Q: What surface does this minibinder cover on its target, a GAF domain-containing protein from Actinomycetes?

A: It covers a patch of short helices, strands and loops, where two tryptophans and other nonpolar side chains lie among acidic residues. All structures and outcomes here come from computation, not from experiment.

Q: The target sequence is: MIDHDALTSPERLVALAGYDLDSPELRSDLDALCARVAADLEVPISLVTLVLDSAQMNLGQRGIDGTWVSAVGGTPVEWSFCAHSVGNGRPYVVDDMSADPEQRDNPLVRVDGVAAYAGVPLVTGAGHVLGNACVVDVQPHAFSVAELARLEAAAAEALALLEAHRVA

The starting binder is: DLFRYLMSEGISREDAVEILRRIFRGHAEKGLDPEESLEEVLEKFDLSPEQRENVEIALEFLREARSN

Computed backbone of the complex, before any changes:
């Protein structure tokens, strides 16, 4: 369940505005991180995301080149798996999307073939959840403790990259 | 990202959101890619001149993004 009050928190949205999202160096570093995470977990897709009040924005990506998501740069927040972590600061994991009562009707699952997801939130020192470091599979995937630990390391690295690229 | 591009072109937040909602609706309901959704809007809806221009700006971005 997506926490609408957490998504629209003014303090969280101000924190999000503090990062230089147009930095080519940030994008390159996040893309490289996603490539390593996808390889390490042997999945086709990894992303580093920010979750805004109405949309998910994909800052770093691997495995979605040529898709509509890459062309648009994100998804509506209503379709976002990453949004599930914003209110509680905890990982969100779905091993089999077609079997999940909440996600099986998600257009990303029905139309685009997303079958599994694991995401670890990017939590600032002030406690704001910015988004996630995550992976997506096109077949069901039982995510192990070791794989989730890898994502935790990726989330820490992604957060450090973001903190190095503040606007002011 | 398409949303930020539209706003950088001077399109209001509300108008940029509406363009995205039409893209997402076409995808969820009909499996259309973003260009197909917006081309359908141009063909089938009675748009103001400003609305039409905004859709054309979005189409230009999407076509360029697909080429690289």
């Amino acid at each position: 369940m997506i926490d609408h009050d957490a998504l629209t928190s003014p303090e969280r949205l101000v924190a999000l505005a503090g990062y230089d999202l147009d930095s080519p160096e940030l994008r390159s570093d996040l893309d490289a991180l996603c490539a390593r995470v996808a390889a390490d977990l042997e999945v086709p897709i990894s992303l580093v995301t920010l979750v805004l009040d109405s949309a998910q924005m994909n800052l770093g990506q691997r495995g979605i080149d040529g898709t509509w998501v890459s062309a648009v740069g994100g998804t509506p927040v209503e379709w976002s798996f990453c949004a599930h972590s914003v209110g509680n600061g905890r990982p969100y994991v779905v091993d089999d999307m077609s079997a999940d009562p909440e996600q099986r009707d998600n257009p990303l699952v029905r139309v685009d073939g997303v079958a599994a997801y694991a995401g670890v939130p990017l939590v600032t020192g002030a406690g704001h959840v910015l988004g996630n470091a995550c992976v997506v599979d096109v077949q069901p995937h039982a995510f192990s403790v070791a794989e989730l630990a890898r994502l935790e390391a990726a989330a820490a690295e992604a957060l450090a990259l973001l903190e190095a690229h503040r606007v002011a | 990202d398409l949303f930020r591009y539209l706003m950088s072109e001077g399109i209001s937040r509300e108008d940029a959101v509406e363009i995205l909602r039409r893209i997402f609706r076409g995808h969820a309901e009909k499996g259309l890619d973003p260009e197909e959704s917006l081309e359908e809007v141009l063909e089938k809806f009675d748009l103001s001149p400003e609305q039409r221009e905004n859709v054309e700006i979005a189409l230009e971005f999407l076509r360029e993004a697909r080429s690289n």

The first design is R13I. Binder R13, in helix 2, forms a salt bridge with target D53. True or false: R13I would boost predicted affinity.

A: True, predicted affinity rises greatly, and this becomes the working design. I13 only grazes target D53 and S54, but binder V17 now meets target A55, and binder L20 meets target G74 and P76. Although binder F24 and H27 lose some contacts, removing the long arginine may let helix 2 settle more snugly.

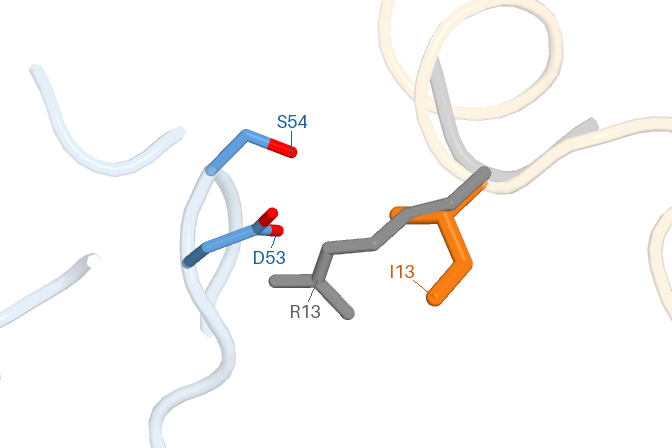
R13I near target D53 and S54, with the old binder laid onto the new pose, the old side chain gray, the new one orange and target residues blue. Dashes in these pictures mark polar contacts in a single prediction; the description keeps to bonds found in a majority of the models.

Q: Binder F3 lies against target L52, A55 and M57; binder F24 against target W68, T75, P76, W79 and L108; and binder A28 against target P107. Is F3M+F24Q+A28S expected to increase affinity?

A: No, a large decrease is expected, and no reliable pose emerges. Losing two aromatic rings from largely nonpolar sites is a plausible cause, though the replacements cannot be judged separately.

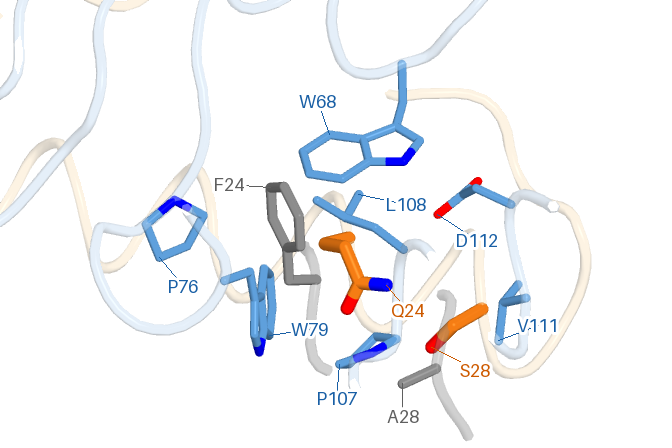
F24Q and A28S, with target W68, P76, W79, P107 and L108.

Q: Binder H27, in helix 2, touches target W68 and V111 and hydrogen-bonds to D112. Say whether H27L hurts or helps predicted binding.

A: It hurts the prediction badly. Leucine keeps W68 and V111 but cannot hydrogen-bond to D112, which probably leaves that acid short of a partner. Binder R21 also loses contact with target E78, and binder I23 with target W68.

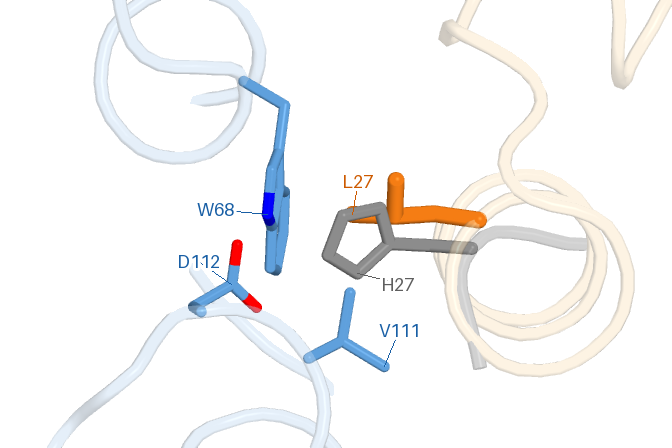
H27L, with target W68, V111 and D112.

Q: Binder L2 rests on target V72, binder R4 on target M57, and binder V17 on target S54, A55 and P76. Does L2I+R4L+V17T make the modelled binder stickier?

A: No, it is predicted to be far less sticky, with no dependable placement. Helix 1 loses a charge and helix 2 gains a hydroxyl at a packing site; either could matter, as could isoleucine's branching.

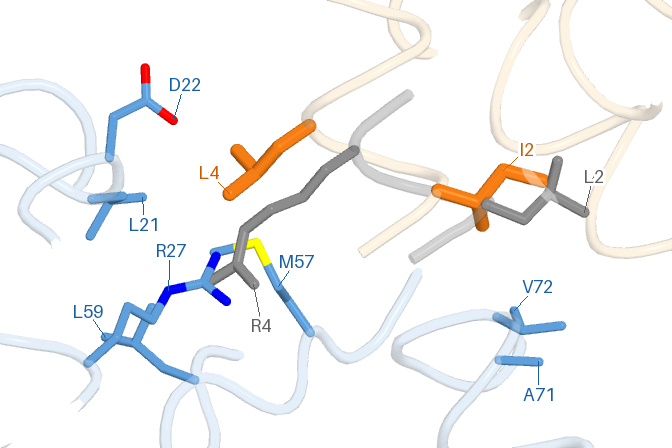
R4L and L2I, with target L21, D22, M57, A71 and V72.

Q: Back at binder H27, with its hydrogen bond to target D112, state whether H27R is favourable or unfavourable in the prediction.

A: Favourable: predicted binding improves, and H27R joins the working design. Arginine keeps target W68 and V111, adds P107 and forms a salt bridge with D112. It likely suits this site because its long stem covers nonpolar surface while its charged tip pairs with the acid.

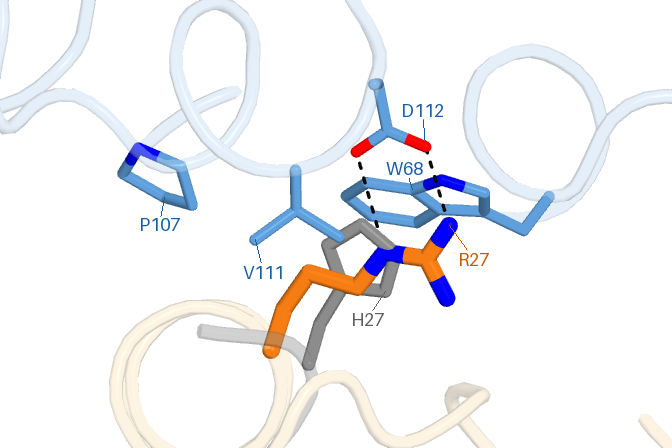
H27R, with target W68, P107, V111 and D112.

Q: Binder R4 touches target M57 and hydrogen-bonds to the N58 backbone. Binder A28 touches target P107, and binder P34, in helix 3, touches target W68 and V72. Is R4F+A28G+P34H worth pursuing?

A: No, it is predicted to bind much worse, and its position is uncertain. Phenylalanine cannot make arginine's hydrogen bond, glycine may loosen helix 2, and histidine may crowd W68, but none is isolated.

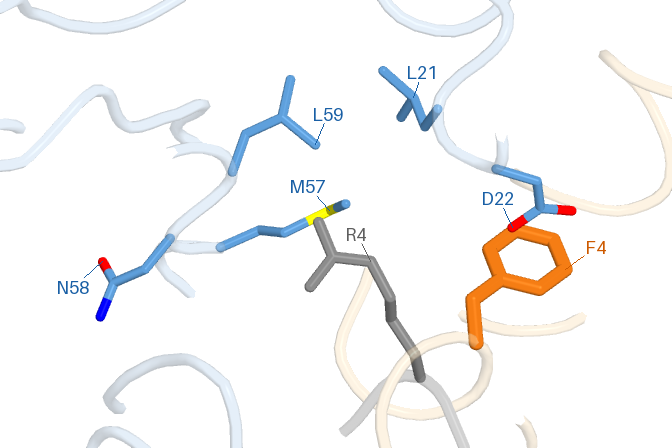
R4F, with target L21, D22, M57, N58 and L59.

Q: Binder R4 has those same contacts, binder E29 has no lasting ones, and binder F61 just brushes target A71. True or false: R4A+E29K+F61M would boost predicted affinity.

A: False; predicted affinity falls sharply, and no convincing complex forms. R4A removes the most direct contacts, although the other replacements could disturb the binder's own fold.

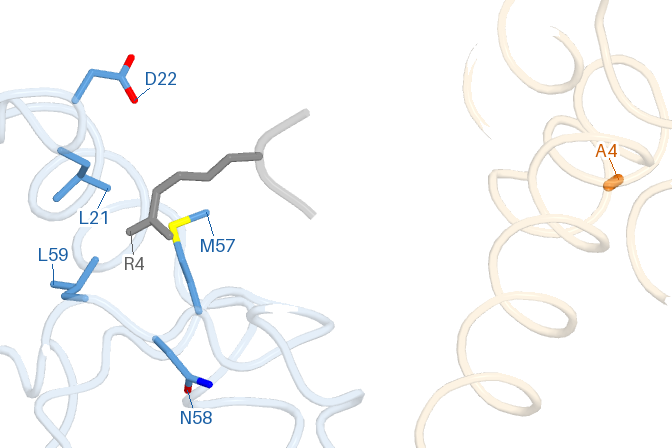
R4A laid onto the earlier design's pose, with target L21, D22, M57 and N58.

Q: Binder D1 sits against target V72 and G73, while binder Q51 and A65, in helix 4, make no consistent contact. Is D1S+Q51E+A65L expected to increase affinity?

A: Yes, an increase is expected, and all three enter the working design. S1 skims target S70 through G73, E51 stays clear, and L65 reaches target A71. Binder R4 trades the target's N58 backbone for its L21 backbone and gains a salt bridge with target D22. The added packing and charge pairing may both help, but no single replacement can be credited.

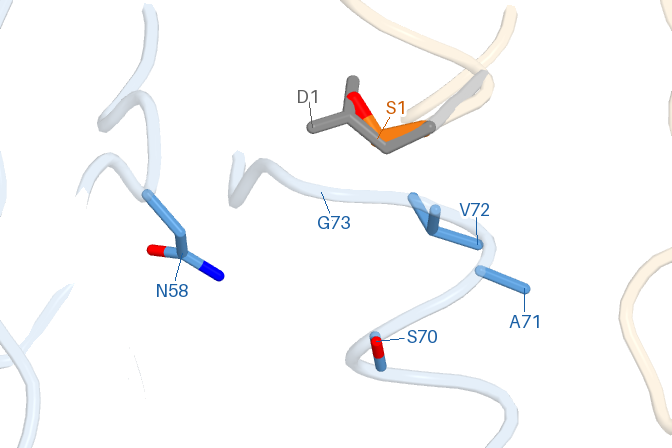
D1S, with target S70, A71, V72 and G73.

Q: Binder R27 lies along target W68, P107 and V111 and pairs with D112. Say whether R27M hurts or helps predicted binding.

A: It hurts severely in the prediction, leaving no trustworthy pose. Methionine is long and flexible but uncharged, so, as with leucine, nonpolar contact alone seems insufficient beside D112.

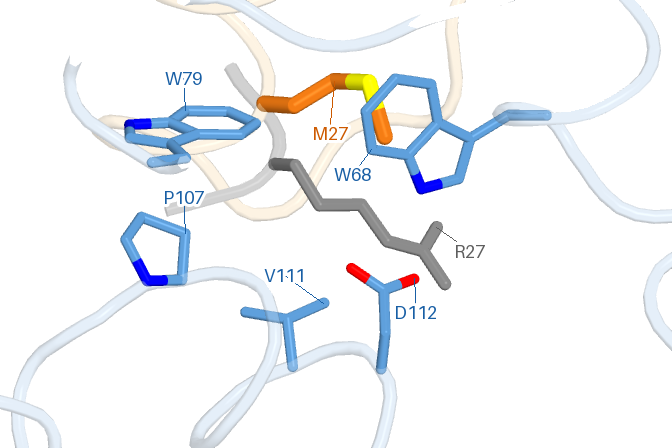
R27M, with target W68, W79, P107, V111 and D112.

Q: Binder R4 pairs with target D22, binder F24 nestles by target W68 and W79, and binder R27 pairs with target D112. Does R4E+F24Y+R27G make the modelled binder stickier?

A: No, it is predicted to be much less sticky. E4 finds a salt bridge with the target's own R27 but sits near the like charge of D22. Binder G27 hardly reaches target V111. Y24 keeps the ring's contacts and adds hydrogen bonds to target T75 and the G74 backbone, so losing the arginines is the likelier cause, though tyrosine is not tested alone.

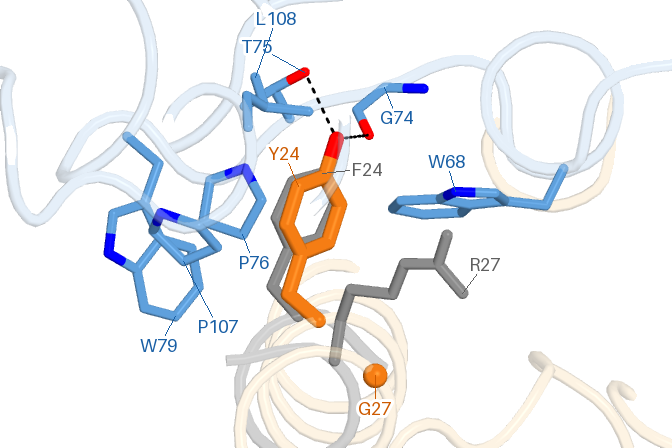
F24Y and R27G, with target W68, G74, T75, P76, W79 and P107.

Q: Binder F24 is surrounded by target W68, T75, P76, W79 and L108. State whether F24N is favourable or unfavourable in the prediction.

A: Strongly unfavourable, with no well-defined pose predicted. Small, polar asparagine presumably cannot fill this mostly nonpolar pocket.

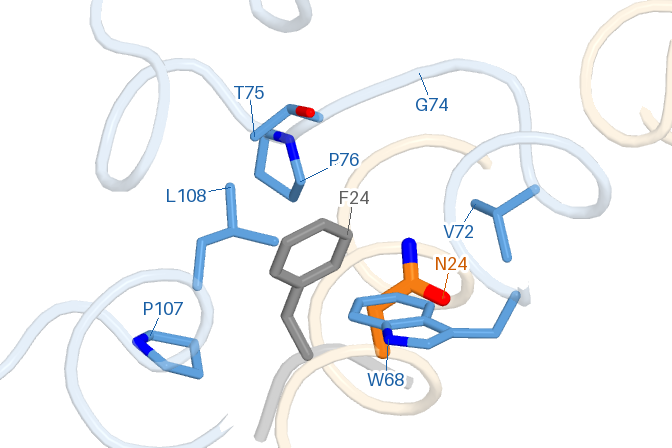
F24N laid onto the earlier design's pose, with target W68, T75, P76 and L108.

Q: With binder F24 in that same pocket, is F24L worth pursuing?

A: No, it is predicted to bind worse, though the drop is milder than with asparagine. Leucine keeps target W68 and W79 and touches P107, but loses T75, P76 and L108. Binder I23 and R27 also lose packing. The nonpolar character appears suitable, but a broad ring probably fills the space better.

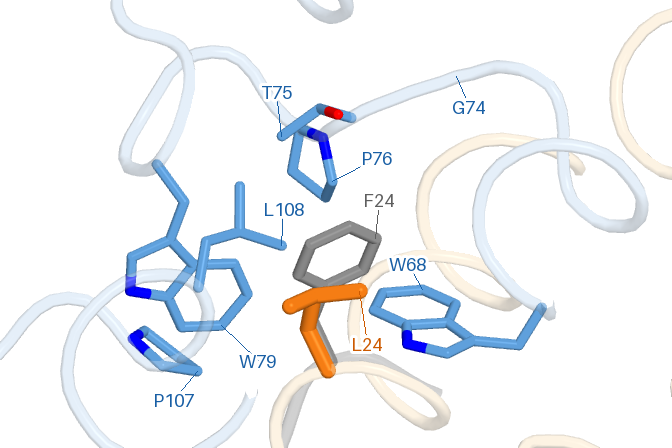
F24L, with target W68, T75, P76, W79, P107 and L108.

Q: Binder L2 rests on target V72, and its backbone hydrogen-bonds to those of A71 and V72. True or false: L2M would boost predicted affinity.

A: False; predicted affinity stays about level, so the working design keeps leucine. Methionine retains the V72 packing and the bond to A71, while the other bond goes and some contacts appear elsewhere. A grip that relies partly on backbone may tolerate a similar side chain.

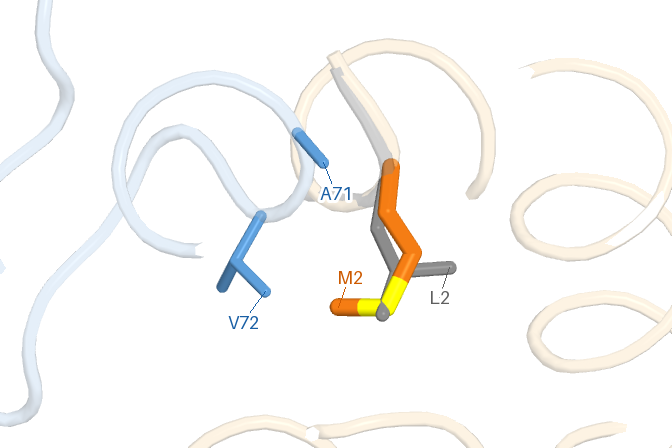
L2M, with target A71 and V72.

Q: Binder L2 touches target V72, binder R4 engages target L21, D22 and M57, and binder R21 touches target P76 and forms a salt bridge with E78. Is L2V+R4N+R21Q expected to increase affinity?

A: No, a steep decrease is expected. V2 still touches target V72, but N4 scarcely reaches target D22, and Q21 turns to hydrogen-bond with target S54. Binder F3 and V17 both leave target A55. Losing two salt bridges may explain much of this, though the shares are unknown.

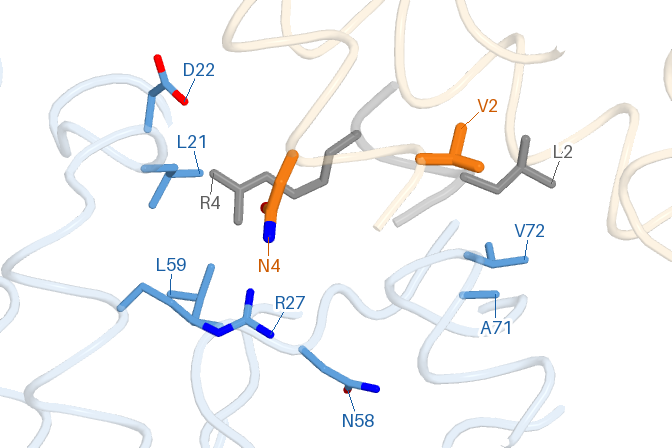
R4N and L2V, with target L21, D22, R27, A71 and V72.

Q: Binder F24 occupies the pocket by target W68 and W79. Say whether F24R hurts or helps predicted binding.

A: It hurts greatly, and the prediction settles on no clear pose. Arginine is large, but burying its charge among these nonpolar residues is probably costly.

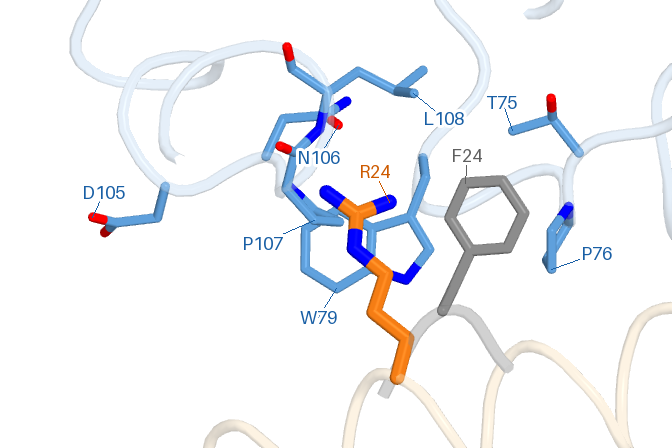
F24R laid onto the earlier design's pose, with target T75, P76, W79, P107 and L108.

Q: Binder F3 covers target L52, A55 and M57; binder L20 covers target G74 and P76; and binder I23 covers target W68 and V72. Does F3K+L20M+I23V make the modelled binder stickier?

A: No, it is predicted to be far less sticky, without a credible pose. Lysine on a nonpolar patch is a natural suspect, but the replacements in helix 2 may also spoil the fit.

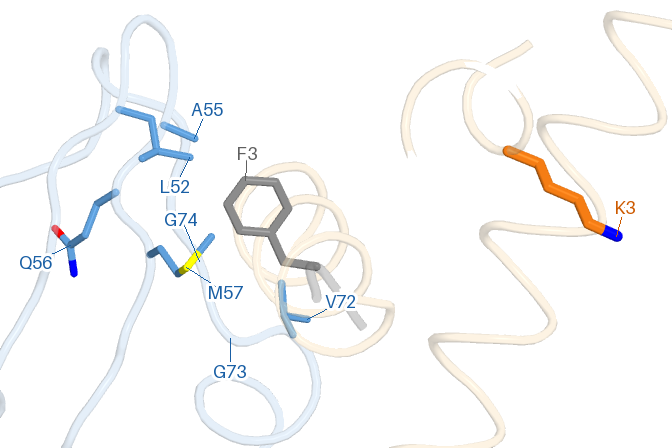
F3K laid onto the earlier design's pose, with target L52, A55, M57 and V72.

Q: Binder F3 and V17 both touch target A55, and binder R27 pairs with target D112. State whether F3L+V17N+R27N is favourable or unfavourable in the prediction.

A: Very unfavourable, and the predicted placement is unreliable. Position 3 shrinks, position 17 turns polar, and position 27 loses reach and charge; any of these could contribute.

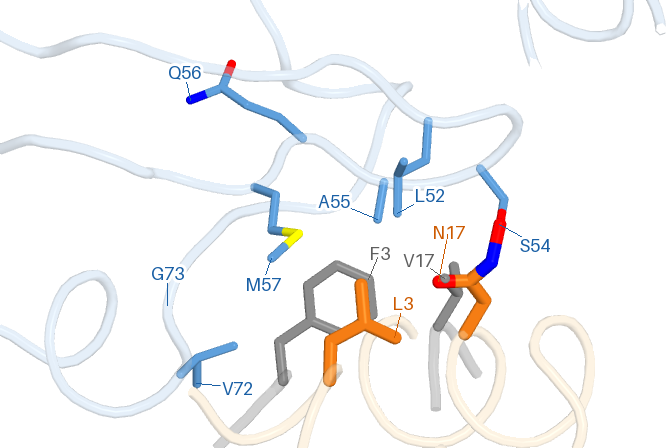
F3L and V17N, with target L52, S54, A55 and M57.

Q: Binder I13 lightly touches target L52, D53 and S54. Binder R27 pairs with target D112, and binder A28 touches target P107 while its backbone hydrogen-bonds to R110. Is I13D+R27F+A28T worth pursuing?

A: No, it is predicted to bind far worse, with no secure pose. Aspartate may repel D53, phenylalanine cannot pair with D112, and threonine may crowd P107, but these effects are not separated.

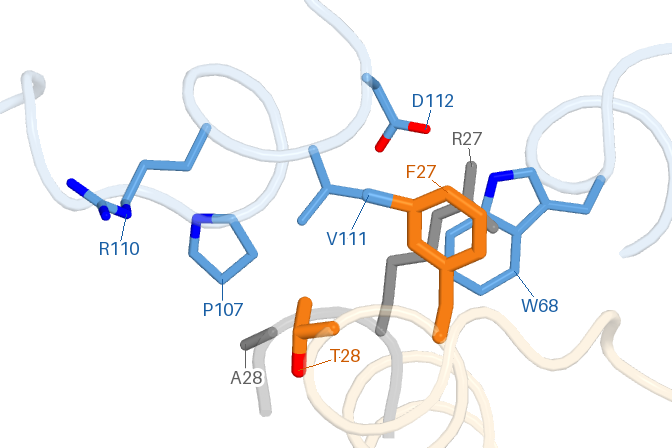
R27F and A28T, with target W68, P107, R110, V111 and D112.

Q: Binder G31, in the loop after helix 2, only grazes target V111. True or false: G31L would boost predicted affinity.

A: False; predicted affinity drops heavily, and no firm pose remains. That faint contact does not explain it. Glycine may allow a backbone turn that leucine adopts poorly.

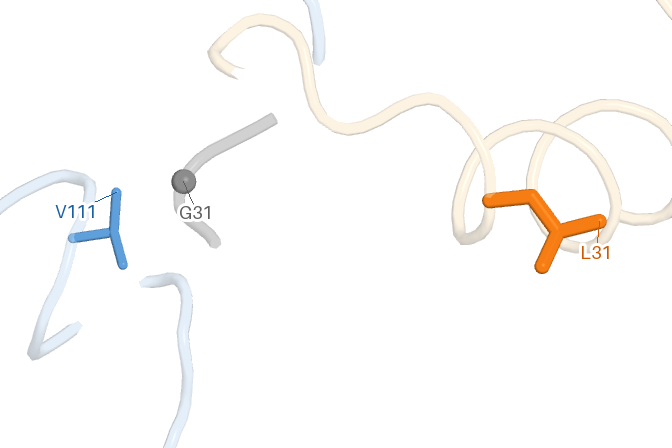
G31L laid onto the earlier design's pose, with target V111.

Q: Which design is best overall?

A: The one carrying D1S+R13I+H27R+Q51E+A65L, which has a confidently modelled interface and is predicted to bind far better than the start.

Its sequence is: SLFRYLMSEGISIEDAVEILRRIFRGRAEKGLDPEESLEEVLEKFDLSPEERENVEIALEFLRELRSN

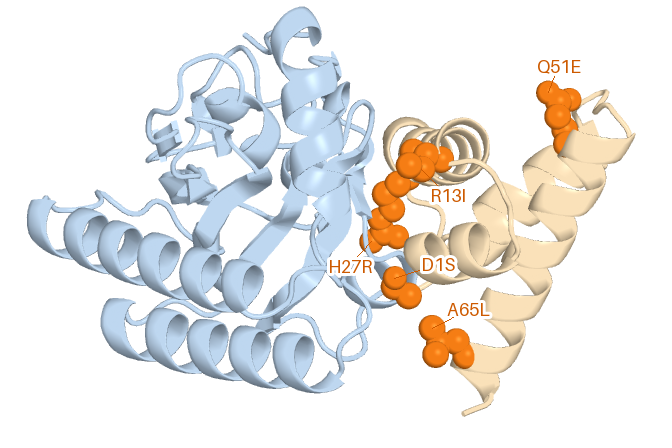
The final complex, with the target pale blue, the binder pale orange and side chains that differ from the start as orange spheres.

Q: What does this target want from a binder?

A: The predictions favour a nonpolar centre with positive charges at its edges. Single replacements give the clearest lessons: phenylalanine at binder position 24, in the pocket by target W68 and W79; arginine at 27, reaching target D112; isoleucine over arginine at 13; and glycine over leucine at 31. Position 2 accepts leucine or methionine against target V72.

Contacts and combined replacements suggest, less firmly, keeping binder R4 and R21 opposite target D22 and E78, a small residue at binder position 28, and nonpolar packing from binder F3, V17, L20, I23, P34 and L65. The predictions favour avoiding a small, polar or charged side chain in the tryptophan pocket, a purely nonpolar one beside target D112, and the loss of the arginines facing the target's acids, although a salt bridge can be worth giving up for closer packing, as at binder position 13.